Side-chain replacements in a minibinder designed against a Roadblock/LC7 family protein

The target was a Roadblock/LC7 family protein from Nitrososphaeria.

Target sequence: MNDNFYQQRLDEIFQENDIRFAGFIDSKGSLIRGKFREDIVPFETNDEQQKIFRELAYRVATRKNFDYSMGPVKYSASRREKLVMMSFPLKKNILLITTEPNVNIDRLAYKILQILEK

Starting binder sequence: SDPAKELASLMSEAENDIAIEAFFELEEKGESADEIMKKLAKVFVKAAGGDKEKAAKQQKAFVKVLDEIWGDEDEVVKEMAKDIGKADAFVAKV

Backbone model:
Amino acid sequence: MNDNFYQQRLDEIFQENDIRFAGFIDSKGSLIRGKFREDIVPFETNDEQQKIFRELAYRVATRKNFDYSMGPVKYSASRREKLVMMSFPLKKNILLITTEPNVNIDRLAYKILQILEK
Amino acid sequence: SDPAKELASLMSEAENDIAIEAFFELEEKGESADEIMKKLAKVFVKAAGGDKEKAAKQQKAFVKVLDEIWGDEDEVVKEMAKDIGKADAFVAKV
Repeated sequence: MNDNFYQQRLDEIFQENDIRFAGFIDSKGSLIRGKFREDIVPFETNDEQQKIFRELAYRVATRKNFDYSMGPVKYSASRREKLVMMSFPLKKNILLITTEPNVNIDRLAYKILQILEK
Repeated sequence: SDPAKELASLMSEAENDIAIEAFFELEEKGESADEIMKKLAKVFVKAAGGDKEKAAKQQKAFVKVLDEIWGDEDEVVKEMAKDIGKADAFVAKV
């Protein structure tokens, strides 16, 4: 998988106005490629972000155990008061997205899934 | 055997979330592998409803998952994996 794959999809994702952060994260919780939208001041510190990525990698790894009965996870979302976090498990990595709080989660998630399927 | 499947058979996703959050907090504080194993044993005994044999299995499976993900780069995880045989002893002290 080359850098064009990640950058092209990130460019499409950032066409959505409500995106705060989008990034592809490997199975160990390391950022492959991603960024905050230019005008965003992150809520989390760099250390907190690394913890978020590691927790996400762990959760995706452990959730695969139910794929045999429930099918693979398409996306997960957490709605917080100040933001929405959405994760999209992929074959070898994970797309993490954060958004402004008042998004329609399912509508955005299906747009993101279409971008990932390209 | 698949340690993530074993762990899922031994504890709920919510209990597992408590364990992984505790691990990250203890690692961030700079706790040694032995201290982390000792403190996580309390989490696993609670998750197992006091069943220490089950708690030891939970702890071993949990460490195997950590080792599978980070055993090649995380020194604390490497040390915990070396200490996996001590899980029964850590749990017994709870």

All structures were computed, and every statement about binding is a prediction from a modelled interface, not a measurement.

Round 1. Introducing p.Ala4Ser + p.Trp70Gln into the starting binder gave much looser predicted binding. Ala4 had only grazed target Asn65, whereas Trp70, in binder helix 4, had lain against target Lys28, Arg54 and Tyr58 and hydrogen-bonded to the Lys28 backbone. The variant could not be placed reliably. Loss of the broad indole ring was the likelier cause, although neither replacement was tested alone. The starting design remained the parent.

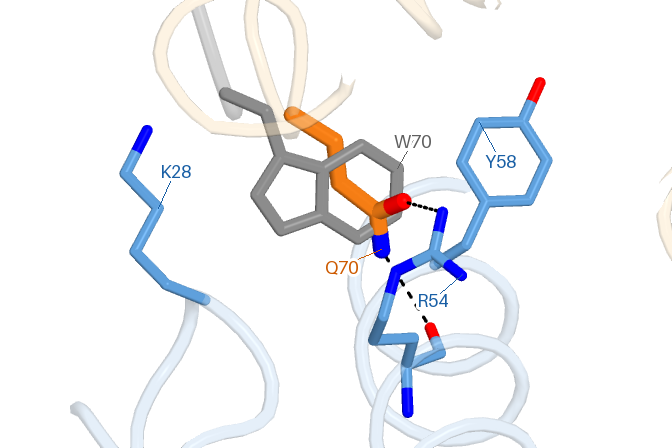
Binder p.Trp70Gln near target Lys28, Arg54 and Tyr58, with the old side chain gray, the new one orange and target residues blue. Dashes in these pictures mark polar contacts in a single prediction; the discussion ignores those that don't recur across predictions.

Round 2. For p.Asp2Lys + p.Lys5Leu, predicted binding was steady. Binder position 2 had no lasting target contact with either charge. Leu5, in helix 1, rested on target Asn65 as lysine had, suggesting that this contact needed no charge. Binder Ala8 also met Asn65, but the parent was retained.

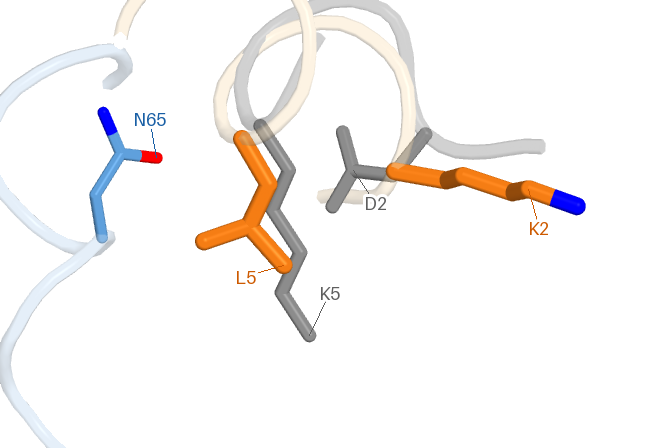
Binder p.Asp2Lys + p.Lys5Leu, with target Asn65.

Round 3. The replacement p.Asn16Gln was a predicted winner for binding. In binder helix 2, Asn16 had both packed against and hydrogen-bonded to target Tyr58. Gln16 kept only the hydrogen bond, while binder Glu13 gained packing against target Arg59. The longer amide may have reached Tyr58 with better geometry, and glutamine generally suits a helix better than asparagine does. This variant became the parent.

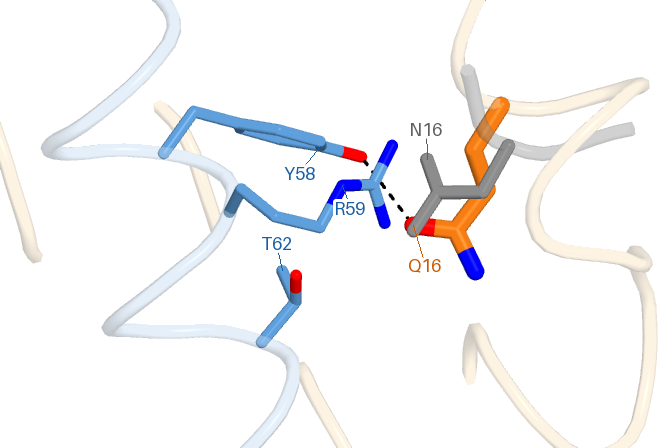
Binder p.Asn16Gln near target Tyr58, Arg59 and Thr62.

Round 4. When p.Ile69Val was introduced, modelled binding became far looser. Ile69, in binder helix 4, had packed against target Tyr58 and Ala61. Valine preserved the backbone hydrogen bond to target Lys28 but reached neither of those residues. Removing a single methylene group thus appeared to leave a costly gap in the nonpolar contact. The replacement was discarded.

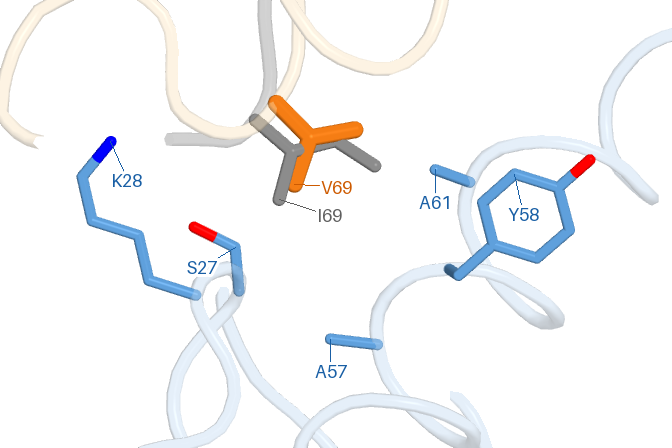
Binder p.Ile69Val near target Lys28, Tyr58 and Ala61.

Round 5. For p.Glu13Leu + p.Asp72Glu, predicted binding was much lower. Binder Glu13 had formed salt bridges with target Arg59 and Arg63, and binder loop residue Asp72 with target Lys28. Neither new residue held a contact: leucine cannot pair with arginine by charge, and the longer glutamate may have misplaced its carboxylate. Binder Glu28 also lost its salt bridge to target Lys51, although binder Phe24 gained packing there. The costs could not be separated, and the parent stood.

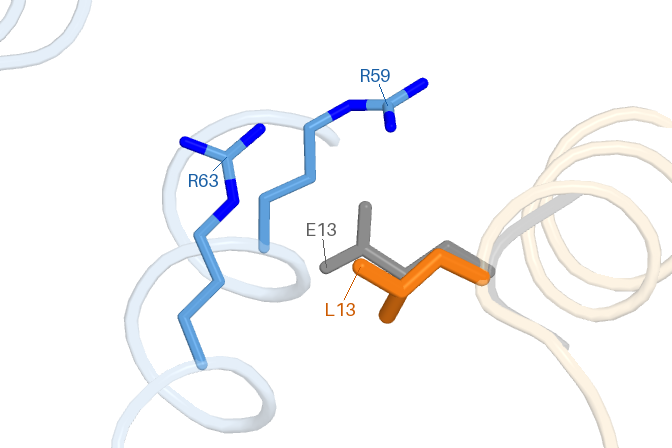
Binder p.Glu13Leu near target Arg59 and Arg63.

Round 6. The pair p.Phe24Arg + p.Phe62Met was a heavy loser for predicted binding. Phe24, in binder helix 2, had covered target Arg54 and Glu55. Arg24 lay against target Arg54 and Lys28, bringing like charges together, while Met62 in helix 4 scarcely reached target Tyr58, on which Phe62 had rested. The binder shifted, losing the salt bridges of its Glu13 to target Arg59, Glu27 to Arg54 and Glu28 to Lys51. New contacts, from binder Glu28 to Arg54 and Trp70 to Tyr58, did not compensate. Repulsion and poorer packing may both have contributed, and the pair was rejected.

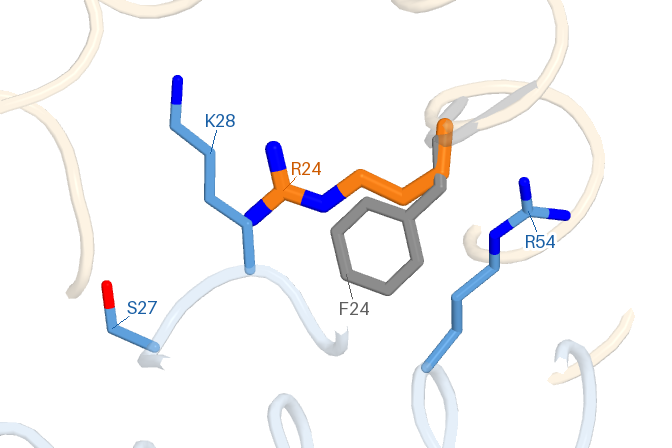
Binder p.Phe24Arg near target Ser27, Lys28 and Arg54, with the old binder laid onto the new pose.

Round 7. With p.Glu13Asp + p.Ile69Ser introduced, binding was predicted to be far looser. No dependable pose emerged, so the new contacts were unknown. Aspartate kept the charge of binder Glu13 but had less reach toward target Arg59 and Arg63. Serine removed most of the nonpolar bulk that binder Ile69 had presented to target Tyr58 and Ala61, which, given round 4, might alone have sufficed. The parent was unchanged.

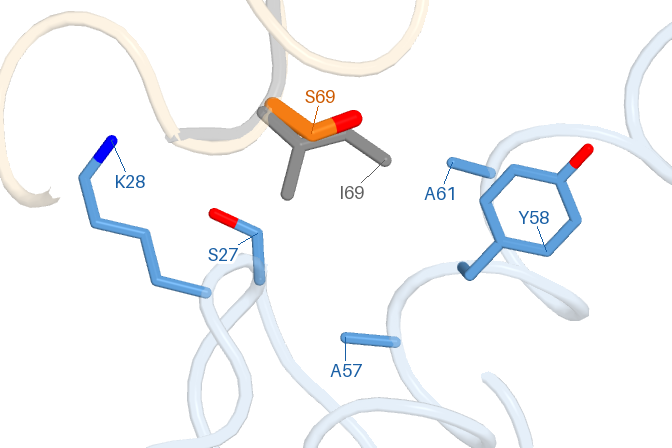
Binder p.Ile69Ser near target Lys28, Tyr58 and Ala61, with the variant laid onto the earlier design's pose.

Round 8. For p.Ile20Leu + p.Ile84Val, computed binding was higher. Ile20, in binder helix 2, had packed against target Tyr58, and leucine extended that contact to target Glu55. Branching farther from the backbone may have let it fit this stretch of target helix better. Binder loop position 84 had no persistent target contact before or after, making Leu20 the more plausible contributor, though it was not isolated. Both replacements were carried forward.

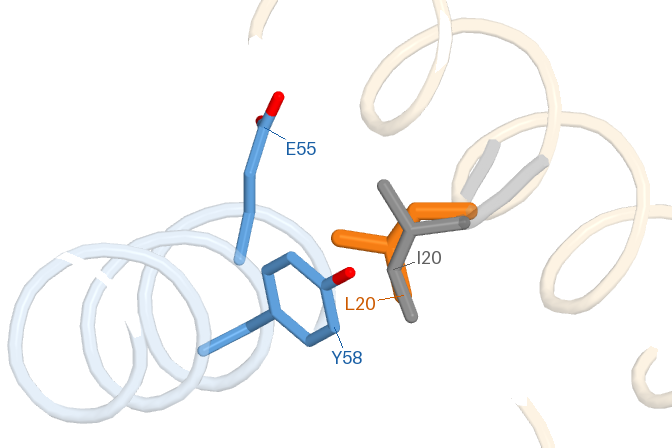
Binder p.Ile20Leu near target Glu55 and Tyr58.

Round 9. The combination p.Ala4Lys + p.Glu27Tyr was a loser for modelled binding. Binder Lys4 kept the backbone hydrogen bond to target Asn65 and added packing against target Ala61 and Thr62. In helix 2, however, Tyr27 only brushed target Arg54, with which Glu27 had formed a salt bridge. Target Lys51 exchanged binder Glu28 for Glu21 as a partner, and binder Asp17 and Glu28 moved clear of acidic target residues. The lost pairing with Arg54 seemed the likeliest cost, and the parent was kept.

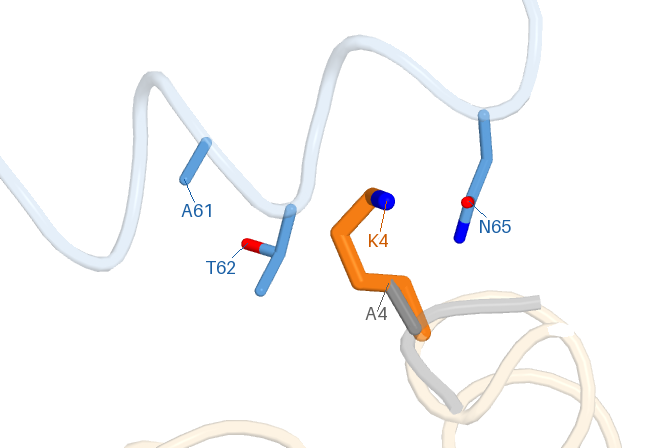
Binder p.Ala4Lys near target Ala61, Thr62 and Asn65.

Round 10. Introducing p.Phe24Leu + p.Val65Ile produced tighter predicted binding. Binder Leu24 retained the phenylalanine's contacts with target Arg54 and Glu55 and added Lys51, so an aromatic ring was evidently unnecessary against the aliphatic stems of these charged residues. In binder helix 4, Ile65 reached target Thr62 as well as Tyr58, which valine had already touched. Binder Asp17 also ceased to sit near the like charge of Glu55. Either replacement could have driven the gain, and both entered the parent.

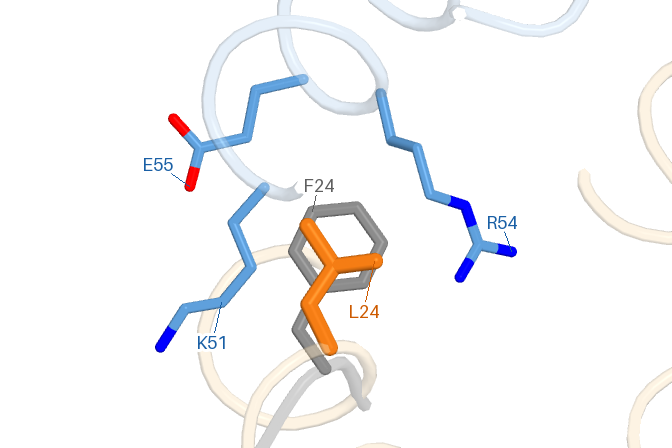
Binder p.Phe24Leu near target Lys51, Arg54 and Glu55.

Round 11. For p.Ala4Gly + p.Glu73Asp, expected binding was steady. Binder Gly4 gave up alanine's packing against target Thr62 but kept the hydrogen bond to target Asn65, a backbone interaction that required no side chain. In the binder loop, Asp73 lay against target Lys28 as glutamate had. Both positions appeared to tolerate shortening, but the pair was not adopted.

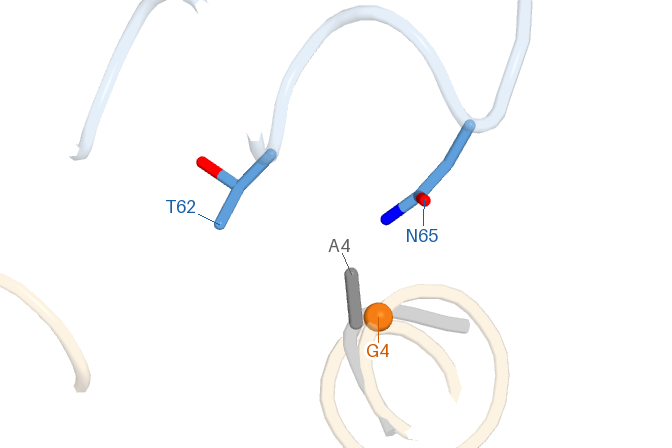
Binder p.Ala4Gly near target Thr62 and Asn65.

Round 12. The pair p.Ile65Ala + p.Glu73Gln was predicted to be a major loser for binding. Binder Ala65 no longer reached target Tyr58 or Thr62, and binder Leu24 lost contact with target Lys51. Gln73 still rested against target Lys28, though without a negative charge. The space vacated beside Tyr58 was the more likely cause, consistent with round 4, but a charge effect could not be excluded. The parent stood.

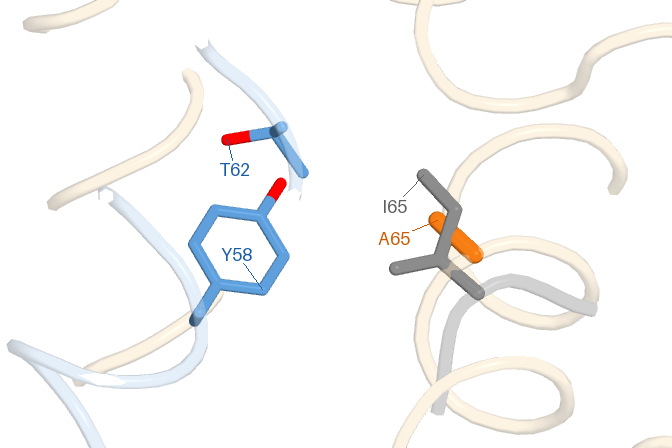
Binder p.Ile65Ala near target Tyr58 and Thr62.

Round 13. When p.Phe23Met was introduced, modelled binding held steady. Phe23, in binder helix 2, had been only marginally in contact with target Arg54, and methionine made no stable contact, as suited a peripheral position. Neighbouring Leu24 lost its packing against target Lys51 and Glu55, and the contacts did not explain why this carried no evident cost. The replacement was not retained.

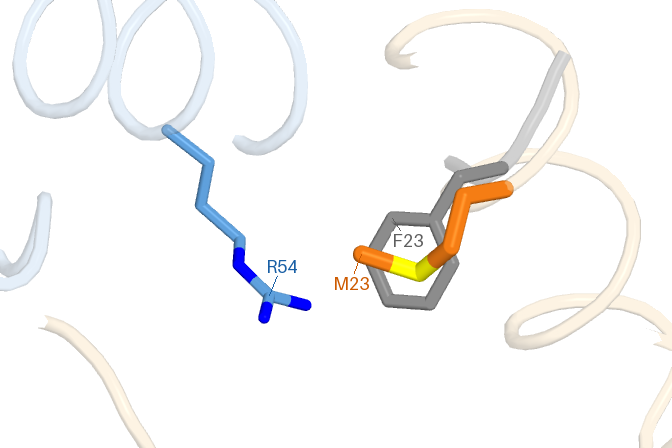
Binder p.Phe23Met near target Arg54.

Round 14. For p.Ala4Tyr + p.Glu25Leu, predicted binding was about the same. Binder Tyr4 kept the contacts with target Thr62 and Asn65 and added Ala61, which binder Ile69 ceased to touch. Leu25, in helix 2, gave up the salt bridge from Glu25 to target Lys51. That bridge may have been dispensable because binder Glu28 also paired with Lys51, or the two effects may have cancelled. The parent was kept.

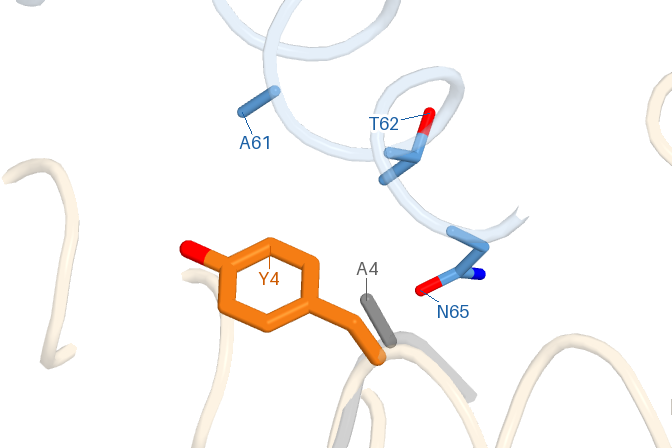
Binder p.Ala4Tyr near target Ala61, Thr62 and Asn65.

Round 15. The combination p.Glu27Gln + p.Asp74Arg was a heavy loser for computed binding. Binder Glu27 and loop residue Asp74 had each formed a salt bridge with target Arg54. Neutral Gln27 hardly met the arginine, and Arg74 placed a positive charge beside it. Binder Leu24 also lost contact with target Lys51. Exchanging attraction for repulsion at Arg54 probably explained the decline, in line with round 9, and the pair was discarded.

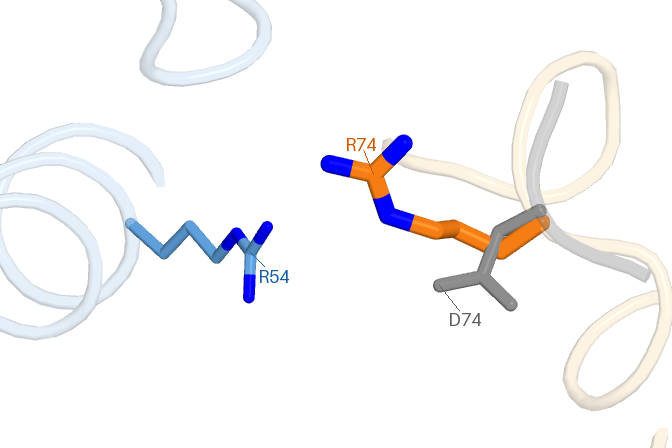
Binder p.Asp74Arg near target Arg54.

Round 16. Introducing p.Glu21Tyr + p.Ile69Tyr gave far looser predicted binding. Binder Tyr21 replaced a like-charge approach to target Glu55 with packing and a hydrogen bond, a seemingly favorable exchange. Tyr69 still lay against target Tyr58 and Ala61 but lost the backbone hydrogen bond to target Lys28. Binder Ala4 and Ile65 came off target Thr62, Leu24 came off Glu55, and Asp17 approached the like charge of Glu55. The ring at position 69 may have been too bulky, although Tyr21 could not be cleared. Neither replacement was kept.

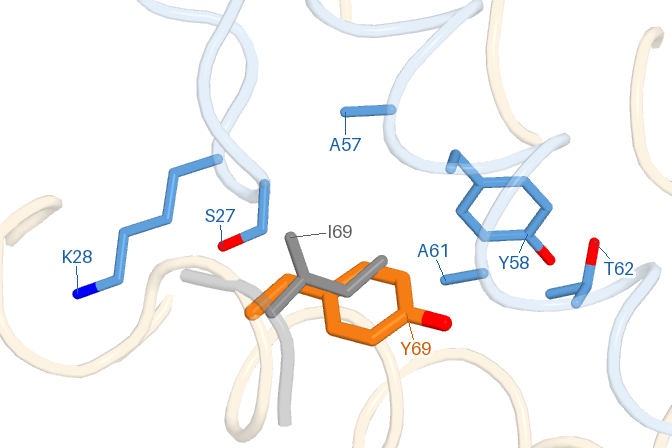
Binder p.Ile69Tyr near target Lys28, Tyr58, Ala61 and Thr62.

The best design was the parent established in round 10, carrying p.Asn16Gln + p.Ile20Leu + p.Phe24Leu + p.Val65Ile + p.Ile84Val. It was predicted to bind far better than the starting design, with a confidently modelled interface.

Final binder sequence: SDPAKELASLMSEAEQDIALEAFLELEEKGESADEIMKKLAKVFVKAAGGDKEKAAKQQKAFVKILDEIWGDEDEVVKEMAKDVGKADAFVAKV

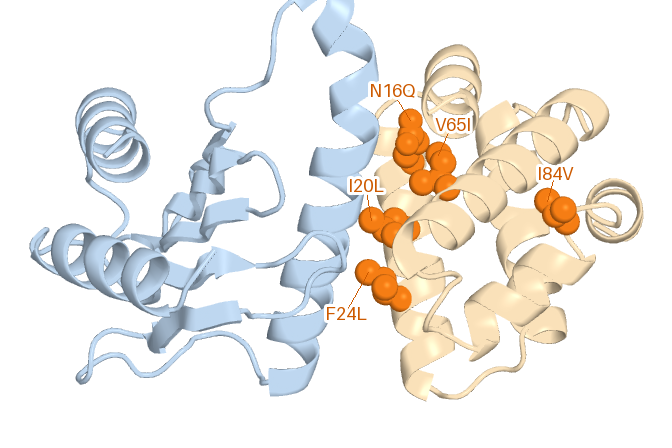
The whole final complex, with the target pale blue, the binder pale orange and side chains that differ from the start shown as orange spheres.

The predictions favored close nonpolar packing around target Tyr58, supplied by binder Leu20, Phe62, Ile65, Leu66 and Ile69, with a hydrogen bond from Gln16. Fit appeared to matter more than bulk: every variant that replaced Ile69, with a smaller or a larger residue, fared much worse, as did the one carrying Ala65. Beside this core, the models favored leucine at binder position 24 against target Lys51, Arg54 and Glu55, and tryptophan at position 70 against target Lys28 and Arg54.

Around that packing, the predictions favored acidic binder residues facing the target's basic ones: Glu13 for Arg59 and Arg63, Glu27 and Asp74 for Arg54, and Asp72 for Lys28. Most of this evidence came from paired replacements, so individual contributions remained uncertain. Binder positions 2, 4, 5, 23 and 25 appeared tolerant. The changes to avoid, according to the models, were opening gaps beside target Tyr58, removing or resizing the acids paired with target Lys28, Arg54, Arg59 and Arg63, and placing positive charge near target Lys28 or Arg54.